Biochemist: How does a small protein grip a site that mixes exposed backbone, greasy side chains and many arginines? The target is the glycerol operon regulatory protein from Actinomycetes.

Target sequence: MFTSPIRGGSTAPVESIIDSLGECVTPTTDGHDQEIDRETADEADGETADRNGPGRTVLGRVASIMEAFNSGQQVLSLGDLSECTGLPKSTLHRLADQLCQVGWVERDSGGYRVGMRLFELGSLAVEGNRLQEAALPHLQALVTRTGLSAQLAVLDRAEVVYLERVVAGPLRLPTRRGGRQPAYCTALGKALAAFDDEAVHAVTSAGMPQKTANTITRPLALETELRRVREVGVAFDRGEAYEELVCVAAPIRDSGRAIAAVSVTGPVGLMRWGMASEAVRNAADAIRNASFRFRIAGPRI

Starting minibinder: SEEWILEIEPLVNFDIEKLVKMISETLGIPASEIKSSRDKFGNPKFEIVFPSEEEAEEAEEKVKEQIKKEAKKDQ

Folding the sequences together gives this model.
């Protein structure tokens, strides 16, 4: 039964590295042009006035370039980048060369793609959190039971970040692993925000633009919706982000706070709301229970 | 005397202090007897020592049952 010969009575702590990835997500206007870490040394000629505006700092321009890859195209030409960012091609050529040198971007087929170095760094964001591993069998069971696509997400400020998906059939979803959607108009986001007091302020402060005729656009209406989520234990997206898609989500909670959420998503004609609600609640419980590993080692003398 | 170690590894970033409190209360032991650490990969781990395998197994089942209760309560 015991496979590990763990014999130590001492434990040397192993430091968490999560803080370094969290520190890398900063506003583009915090003064991080390429000289912040090289402090003023290369703020020589020509770099004057209004350097803190979005899109005018080196970091802000880099962020704009990287955001262009969220367009759905894997390879973007210099022209595509110019159109997405509004930056001149000469500026883009120089910055893209620098991004290639650090591996954040790679050349491909007459254009650019996101570089493998970013995959390496991004994988650290989830490596110390094995929720995806615990959740995957239950996401698969959700798809089997409901015929709908299943998703797992966490909340980052005002947005959900998708950690895992299991897609049902040929339907293409507008989401992807690592992608984001606004919390206020998604079932996952409402399930998370209903049980995260700090998140409610972030979500309402970020703005609630109308995405469909069904979108909740007023903070007080969202608060009413979140109370209902707390009472019922599931959240609904009734075509609020995309008219053709509906979702049901349940929070995965620790000590009353949502640490993640699980959902099913599909066309309204395929959604069986009562059954889907029960299924996501059961999956949330199962994932919570599966988030611990137990082992007995011994005897030691 | 023999030492049998119950190892408990949370797979997500649970509130560590609340988790230690739950284990302590569930098993009726002081928090000081729950050794917390991280392994070489940064995963949190709790260790509790028992004089027999049977006691470690009983403790494991108690903690598993309490985790299930708290998951239902959080519904």
């Amino acid at each position: 039964m015991f496979t590990s010969p763990i014999r130590g009575g001492s434990t040397a702590p192993v430091e968490s590295i999560i803080d370094s990835l969290g520190e890398c997500v900063t506003p583009t206007t915090d003064g991080h042009d390429q000289e912040i870490d090289r402090e003023t040394a290369d703020e020589a000629d020509g770099e004057t006035a209004d350097r803190n505006g979005p899109g005018r700092t080196v970091l802000g321009r880099v962020a704009s370039i990287m955001e262009a890859f969220n367009s759905g195209q894997q390879v973007l030409s210099l022209g595509d980048l110019s159109e997405c960012t509004g930056l001149p091609k000469s500026t883009l050529h120089r910055l893209a060369d620098q991004l290639c040198q650090v591996g954040w971007v790679e050349r491909d087929s007459g254009g650019y793609r996101v570089g493998m170095r970013l995959f390496e760094l991004g994988s650290l964001a989830v490596e110390g959190n094995r929720l995806q591993e615990a959740a995957l069998p239950h996401l698969q069971a959700l798809v089997t039971r409901t015929g709908l696509s299943a998703q797992l997400a966490v909340l980052d400020r005002a947005e959900v970040v998708y950690l895992e998906r299991v897609v049902a059939g040929p339907l293409r979803l507008p989401t992807r692993r690592g992608g984001r959607q606004p919390a206020y108009c998604t079932a996952l986001g409402k399930a998370l925000a209903a049980f995260d007091d700090e998140a409610v302020h972030a979500v309402t402060s970020a703005g609630m633009p109308q995405k469909t005729a069904n979108t909740i656009t007023r903070p007080l209406a969202l608060e009413t919706e979140l109370r209902r989520v707390r009472e019922v234990g599931v959240a609904f997206d009734r075509g609020e982000a995309y008219e053709e898609l509906v979702c049901v989500a349940a929070p995965i909670r620790d000590s009353g706070r949502a640490i993640a959420a699980v959902s099913v998503t599909g066309p309204v004609g395929l959604m069986r709301w009562g059954m889907a609600s029960e299924a996501v609640r059961n999956a949330a419980d199962a994932i919570r229970n599966a988030s611990f590993r137990f082992r007995i080692a011994g005897p030691r003398i | 005397s023999e030492e049998w170690i119950l190892e408990i590894e949370p797979l997500v970033n649970f509130d560590i202090e609340k988790l230690v409190k739950m284990i302590s209360e569930t098993l009726g032991i002081p928090a000081s007897e729950i050794k917390s650490s991280r392994d070489k990969f940064g995963n949190p781990k709790f260790e509790i020592v028992f004089p027999s395998e049977e006691e470690a197994e009983e403790a494991e089942e108690k903690v598993k049952e309490q985790i299930k209760k708290e998951a239902k309560k959080d519904q």

Structural biologist: The binder's first strand pairs with the target's around R293 to A297, while its second helix and a loop cover F292 and F294. Residues numbered above 75 here are the target's, the rest the binder's. Every structure and effect on binding is a model's presumably reasonable guess, not a measurement.

Biochemist: What does the swap E2V do? E2 rests against P299.

Structural biologist: It is predicted to be neutral, so the start remains the incumbent. Valine also rests against P299, suggesting that this contact needs no charge.

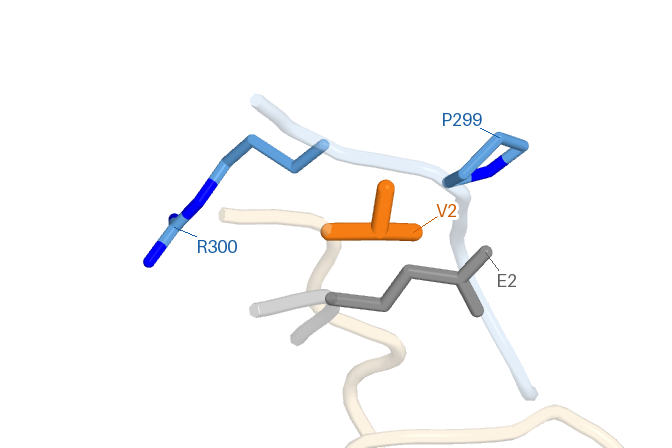
E2V beside P299 and R300, with the old side chain gray, the new one orange and target residues blue. The close-ups each come from a single predicted structure, whose polar contacts are dashed; the text goes by what most predictions agree on, which may be fewer bonds.

Biochemist: What about N13G, K18R, A56E and D74N? N13 grazes G128, K18 touches S255, A56 touches I296, and D74 hydrogen-bonds to R253, S255 and G256.

Structural biologist: Computed binding goes down. N74 keeps R253 but loses the other bonds, G13 makes only glancing contact, and E56 still meets I296. R18 forms a salt bridge with D254 but approaches R288, where repulsion may cost something. No swap can be singled out.

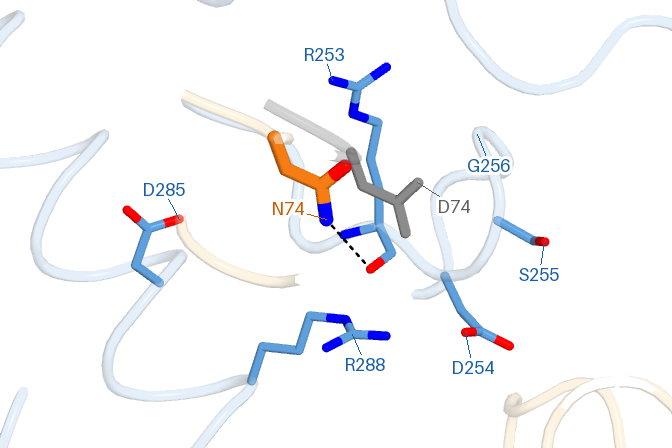
D74N with R253, S255 and G256.

Biochemist: And E3R alone? E3 makes a backbone hydrogen bond with R300.

Structural biologist: The prediction hardly moves, and the incumbent stays. Arginine keeps that bond, which presumably depends little on the side chain.

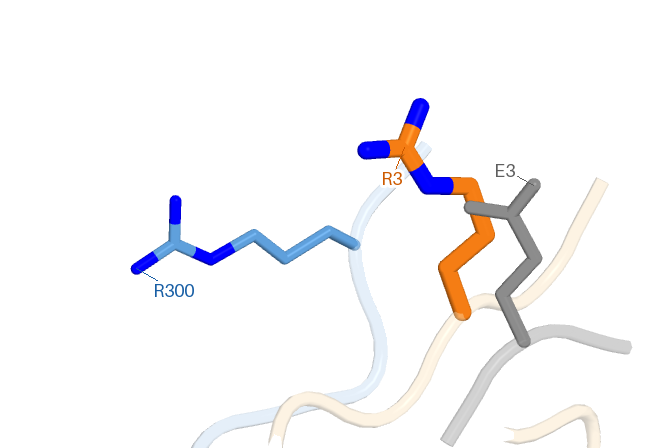
E3R beside R300.

Biochemist: Take E3K, E7Q, K35R and E60A. Besides E3's bond, E7 has a backbone bond and a salt bridge to R295, and E60 lies against F294. K35 has no steady contact.

Structural biologist: Computed binding is about level, so nothing is kept. K3 loses the R300 bond, A60 scarcely reaches F294, and R35 finds no steady partner. Q7 retains only the backbone bond, so the salt bridge seems dispensable here.

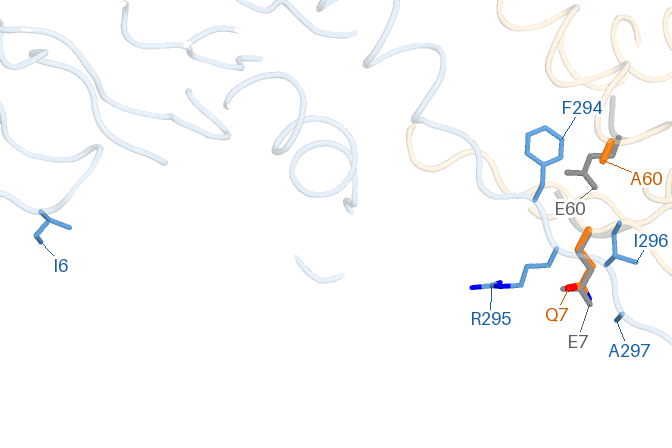
E7Q and E60A with F294 and R295.

Biochemist: How about F41Y, D74Q and Q75N? F41 has no steady partner, D74 bonds to R253, S255 and G256, and Q75 to R253 and D285.

Structural biologist: This design comes out ahead in the prediction and becomes the incumbent. Y41 brushes E127, Q74 holds R253 alone, and N75 keeps the D285 bond. Hydrogen bonds are lost overall, so the contacts don't explain the gain.

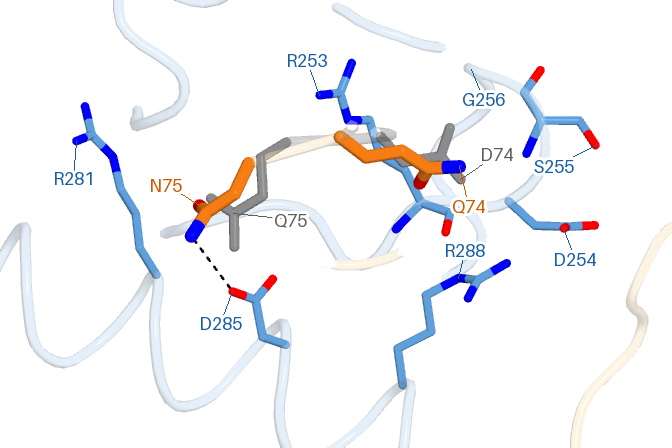
D74Q and Q75N with R253, S255, G256 and D285.

Biochemist: On that background, what of E2Q, E7I, K64M and K68R? E2 touches P299, E7 pairs with R295, K64 leans on F294, and K68 grazes N289.

Structural biologist: They are expected to hurt badly. Q2, M64 and R68 keep the same partners. I7 loses the salt bridge, but so does Q7 without a penalty, and E9 now pairs with R295. E3's bond to R300 also goes. The cause remains unclear.

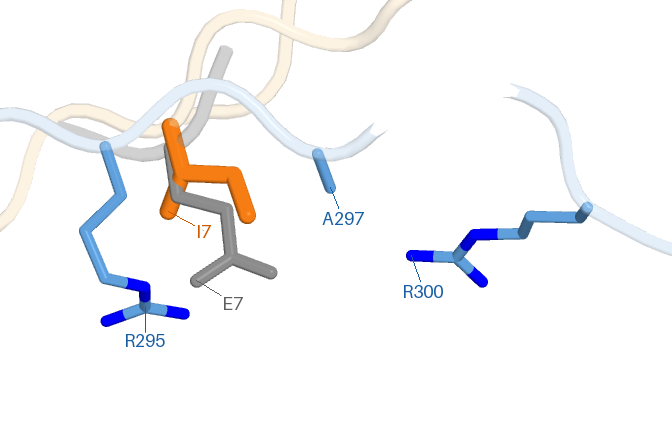
E7I with R295 and A297.

Biochemist: Consider L6Y, F14Y, K68R and E70F. F14 nestles among D254, I259, R288, S291 and F292. L6 skims F294 to I296, K68 skims N289, and E70 skims R288.

Structural biologist: Computed binding falls sharply, and the model cannot place the binder reliably, leaving no contacts to read. The extra bulk may not fit, perhaps around position 14, but that is conjecture.

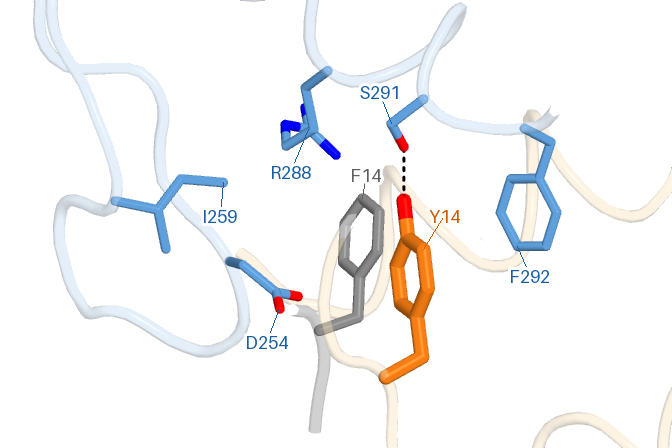
F14Y among D254, I259, R288, S291 and F292.

Biochemist: What happens with P10A, L11A, K18H and A71S? P10 touches F292, L11 contacts R130 and S291 to R293, K18 touches S255, and A71 touches R288.

Structural biologist: The set is predicted to be beneficial, and all four swaps enter the incumbent. A10 still meets F292, while A11 sits against R130 and L131. H18 hydrogen-bonds to D254, S71 to R288 and N289, and E70 gains a salt bridge with R288. A trimmer loop may let these polar groups settle, though the credit cannot be divided.

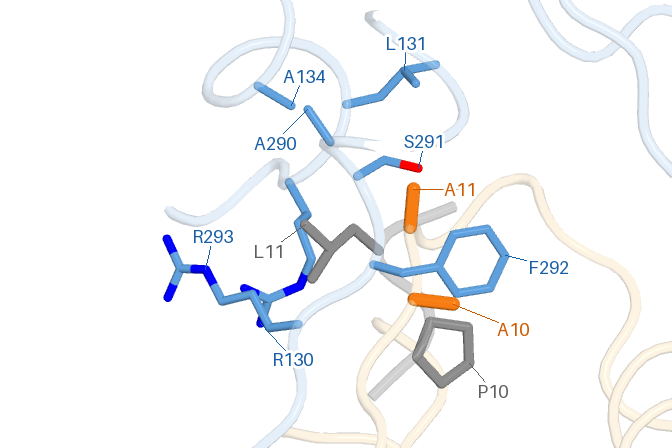
L11A and P10A with R130, L131, S291, F292 and R293.

Biochemist: And E3K, E7V and I67D? E3 now has a salt bridge with R300, as E7 does with R295. I67 lies against N289, F292 and F294, its backbone bonded to R288.

Structural biologist: That design is expected to be a weaker binder. K3 and V7 keep their backbone bonds but lose the bridges. D67 pairs with R288, which E70 gives up, and leaves F294. A carboxylate probably makes poor cover for aromatic rings.

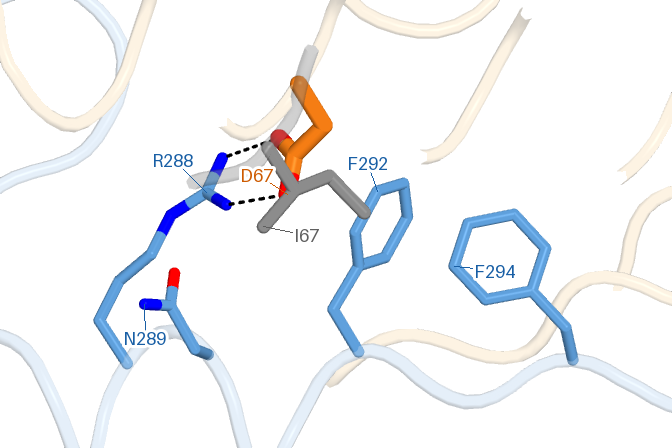
I67D with R288, N289, F292 and F294.

Biochemist: What about L6V, V12Q and I67K? L6 skims the target strand, V12 grazes N129, and I67 covers both phenylalanines.

Structural biologist: It comes out far behind in the prediction. V6 settles against F294 and I296, and Q12 still grazes N129. K67 bonds to the backbone of N289 and F292 but leaves F294, as does K64, while A10 and F14 lose F292. Poorer packing around the rings is a likely cause.

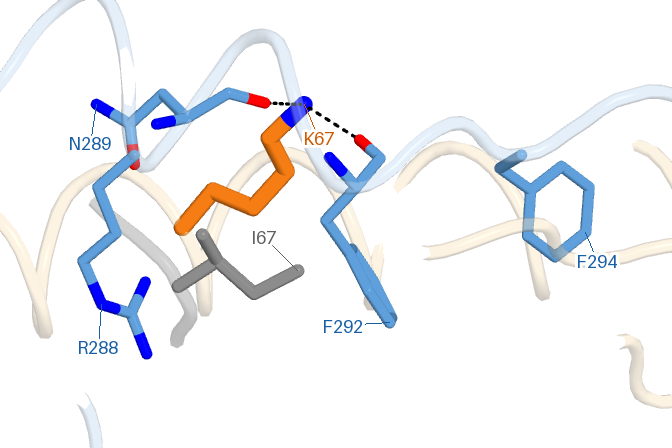
I67K with N289, F292 and F294.

Biochemist: How does I5T fare? I5 has a backbone bond to A297 and touches R300.

Structural biologist: It is predicted to be neutral and is not kept. Threonine holds the backbone bond but loses R300, as does E3's backbone. Those R300 contacts apparently matter little.

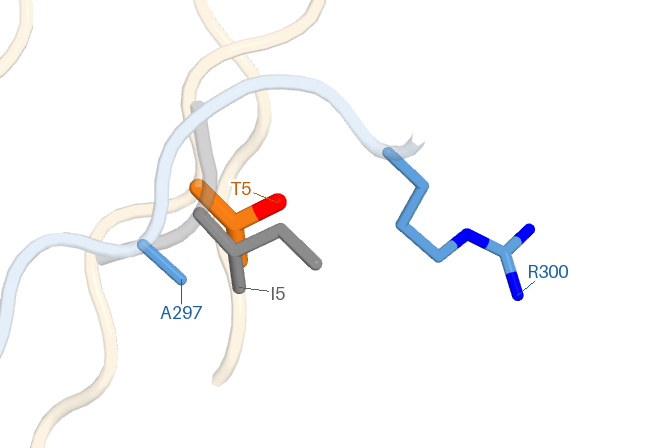
I5T with A297 and R300.

Biochemist: Suppose we combine I5V, N13S, Y41H and I67P. In the incumbent, I5 meets A297 and R300, N13 touches I259, Y41 touches E127 and G128, and I67 covers the rings.

Structural biologist: Computed binding goes down steeply. V5, S13 and H41 keep their partners, with H41 adding a bond to E127's backbone. P67 merely grazes R288, and S71 loses its N289 bond. Proline lacks a backbone NH and probably distorts the helix while giving up the ring contacts.

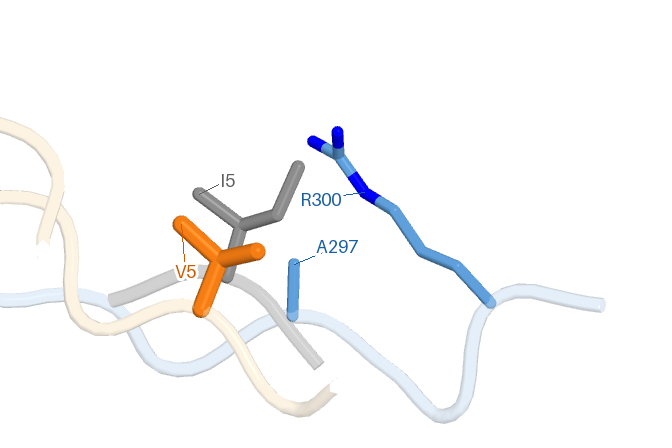
I5V with A297 and R300.

Biochemist: What of A10E, A11R, N43Y and I67N? A10 touches F292, A11 touches R130 and L131, N43 bonds to G128's backbone, and I67 contacts both rings.

Structural biologist: This is expected to be a much weaker binder, with no trustworthy placement on the target. Arginine might be repelled by R130, or polar groups might suit F292 poorly, but neither idea can be checked.

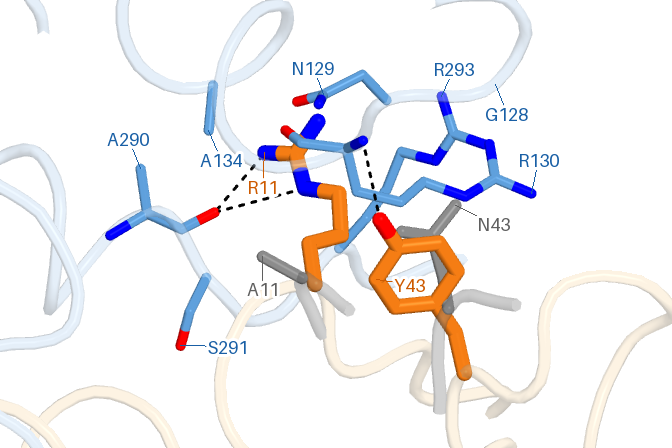
A11R and N43Y with G128, N129 and R130.

Biochemist: And I5W, E70N and S71Y? I5 meets A297 and R300, E70 pairs with R288, and S71 touches D285 and bonds to R288 and N289.

Structural biologist: Together they are predicted to be deleterious. W5 keeps both partners. N70 hardly reaches R288, and Y71 lies against D285 and R288 without serine's hydrogen bonds. Losing that polar network plausibly accounts for the drop.

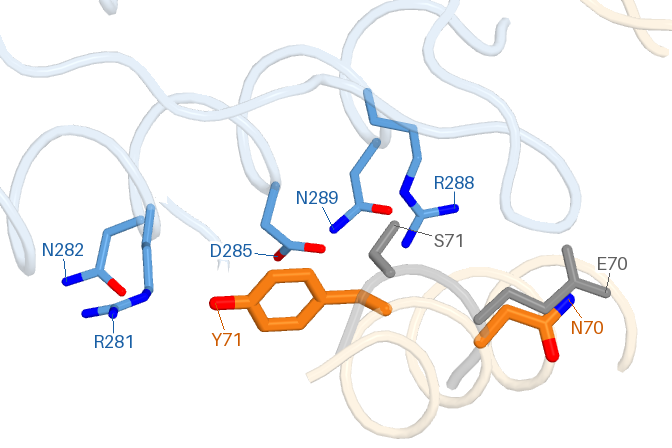
S71Y and E70N with D285, R288 and N289.

Biochemist: What does V12K do? V12 only grazes N129.

Structural biologist: It is expected to help, and joins the incumbent. K12 just brushes A125 and N129, so direct contacts don't explain the gain, although this swap stands alone.

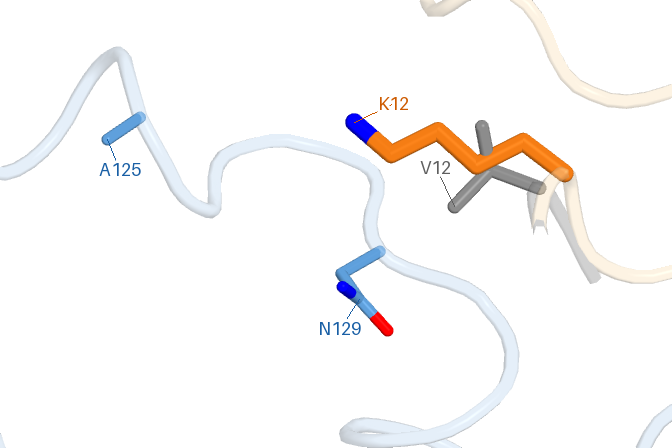
V12K with A125 and N129.

Biochemist: Which design is best overall?

Structural biologist: That one, carrying P10A, L11A, V12K, K18H, F41Y, A71S, D74Q and Q75N. Its modelled interface is confident, and it comes out far ahead of the start in the prediction.

Final sequence: SEEWILEIEAAKNFDIEHLVKMISETLGIPASEIKSSRDKYGNPKFEIVFPSEEEAEEAEEKVKEQIKKESKKQN

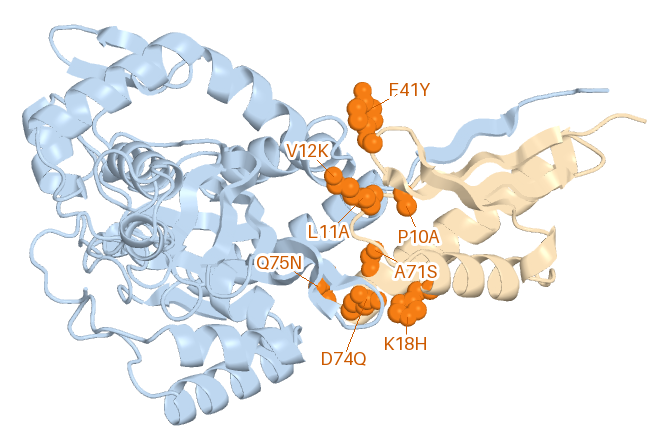
The final complex, with the target pale blue, the binder pale orange and side chains that differ from the start as orange spheres.

Biochemist: So what does this target want?

Structural biologist: The predictions favor a strand whose backbone pairs with A297, R295 and R293 through binder positions 5, 7 and 9, with some freedom in the side chains at 2, 3 and 5. They favor hydrophobic cover for F292 and F294 from I8, F14, L19, V63 and I67. Around that core, the best design has alanines at 10 and 11, lysine at 12, histidine at 18 by D254 and S255, acids at 9 and 39 for R130, and E70 with S71 for R288.

The predictions argue against charged, polar or proline replacements for I67, and against larger side chains at 10, 11, 14 and 71. Those warnings all come from combined swaps, so each is an inference.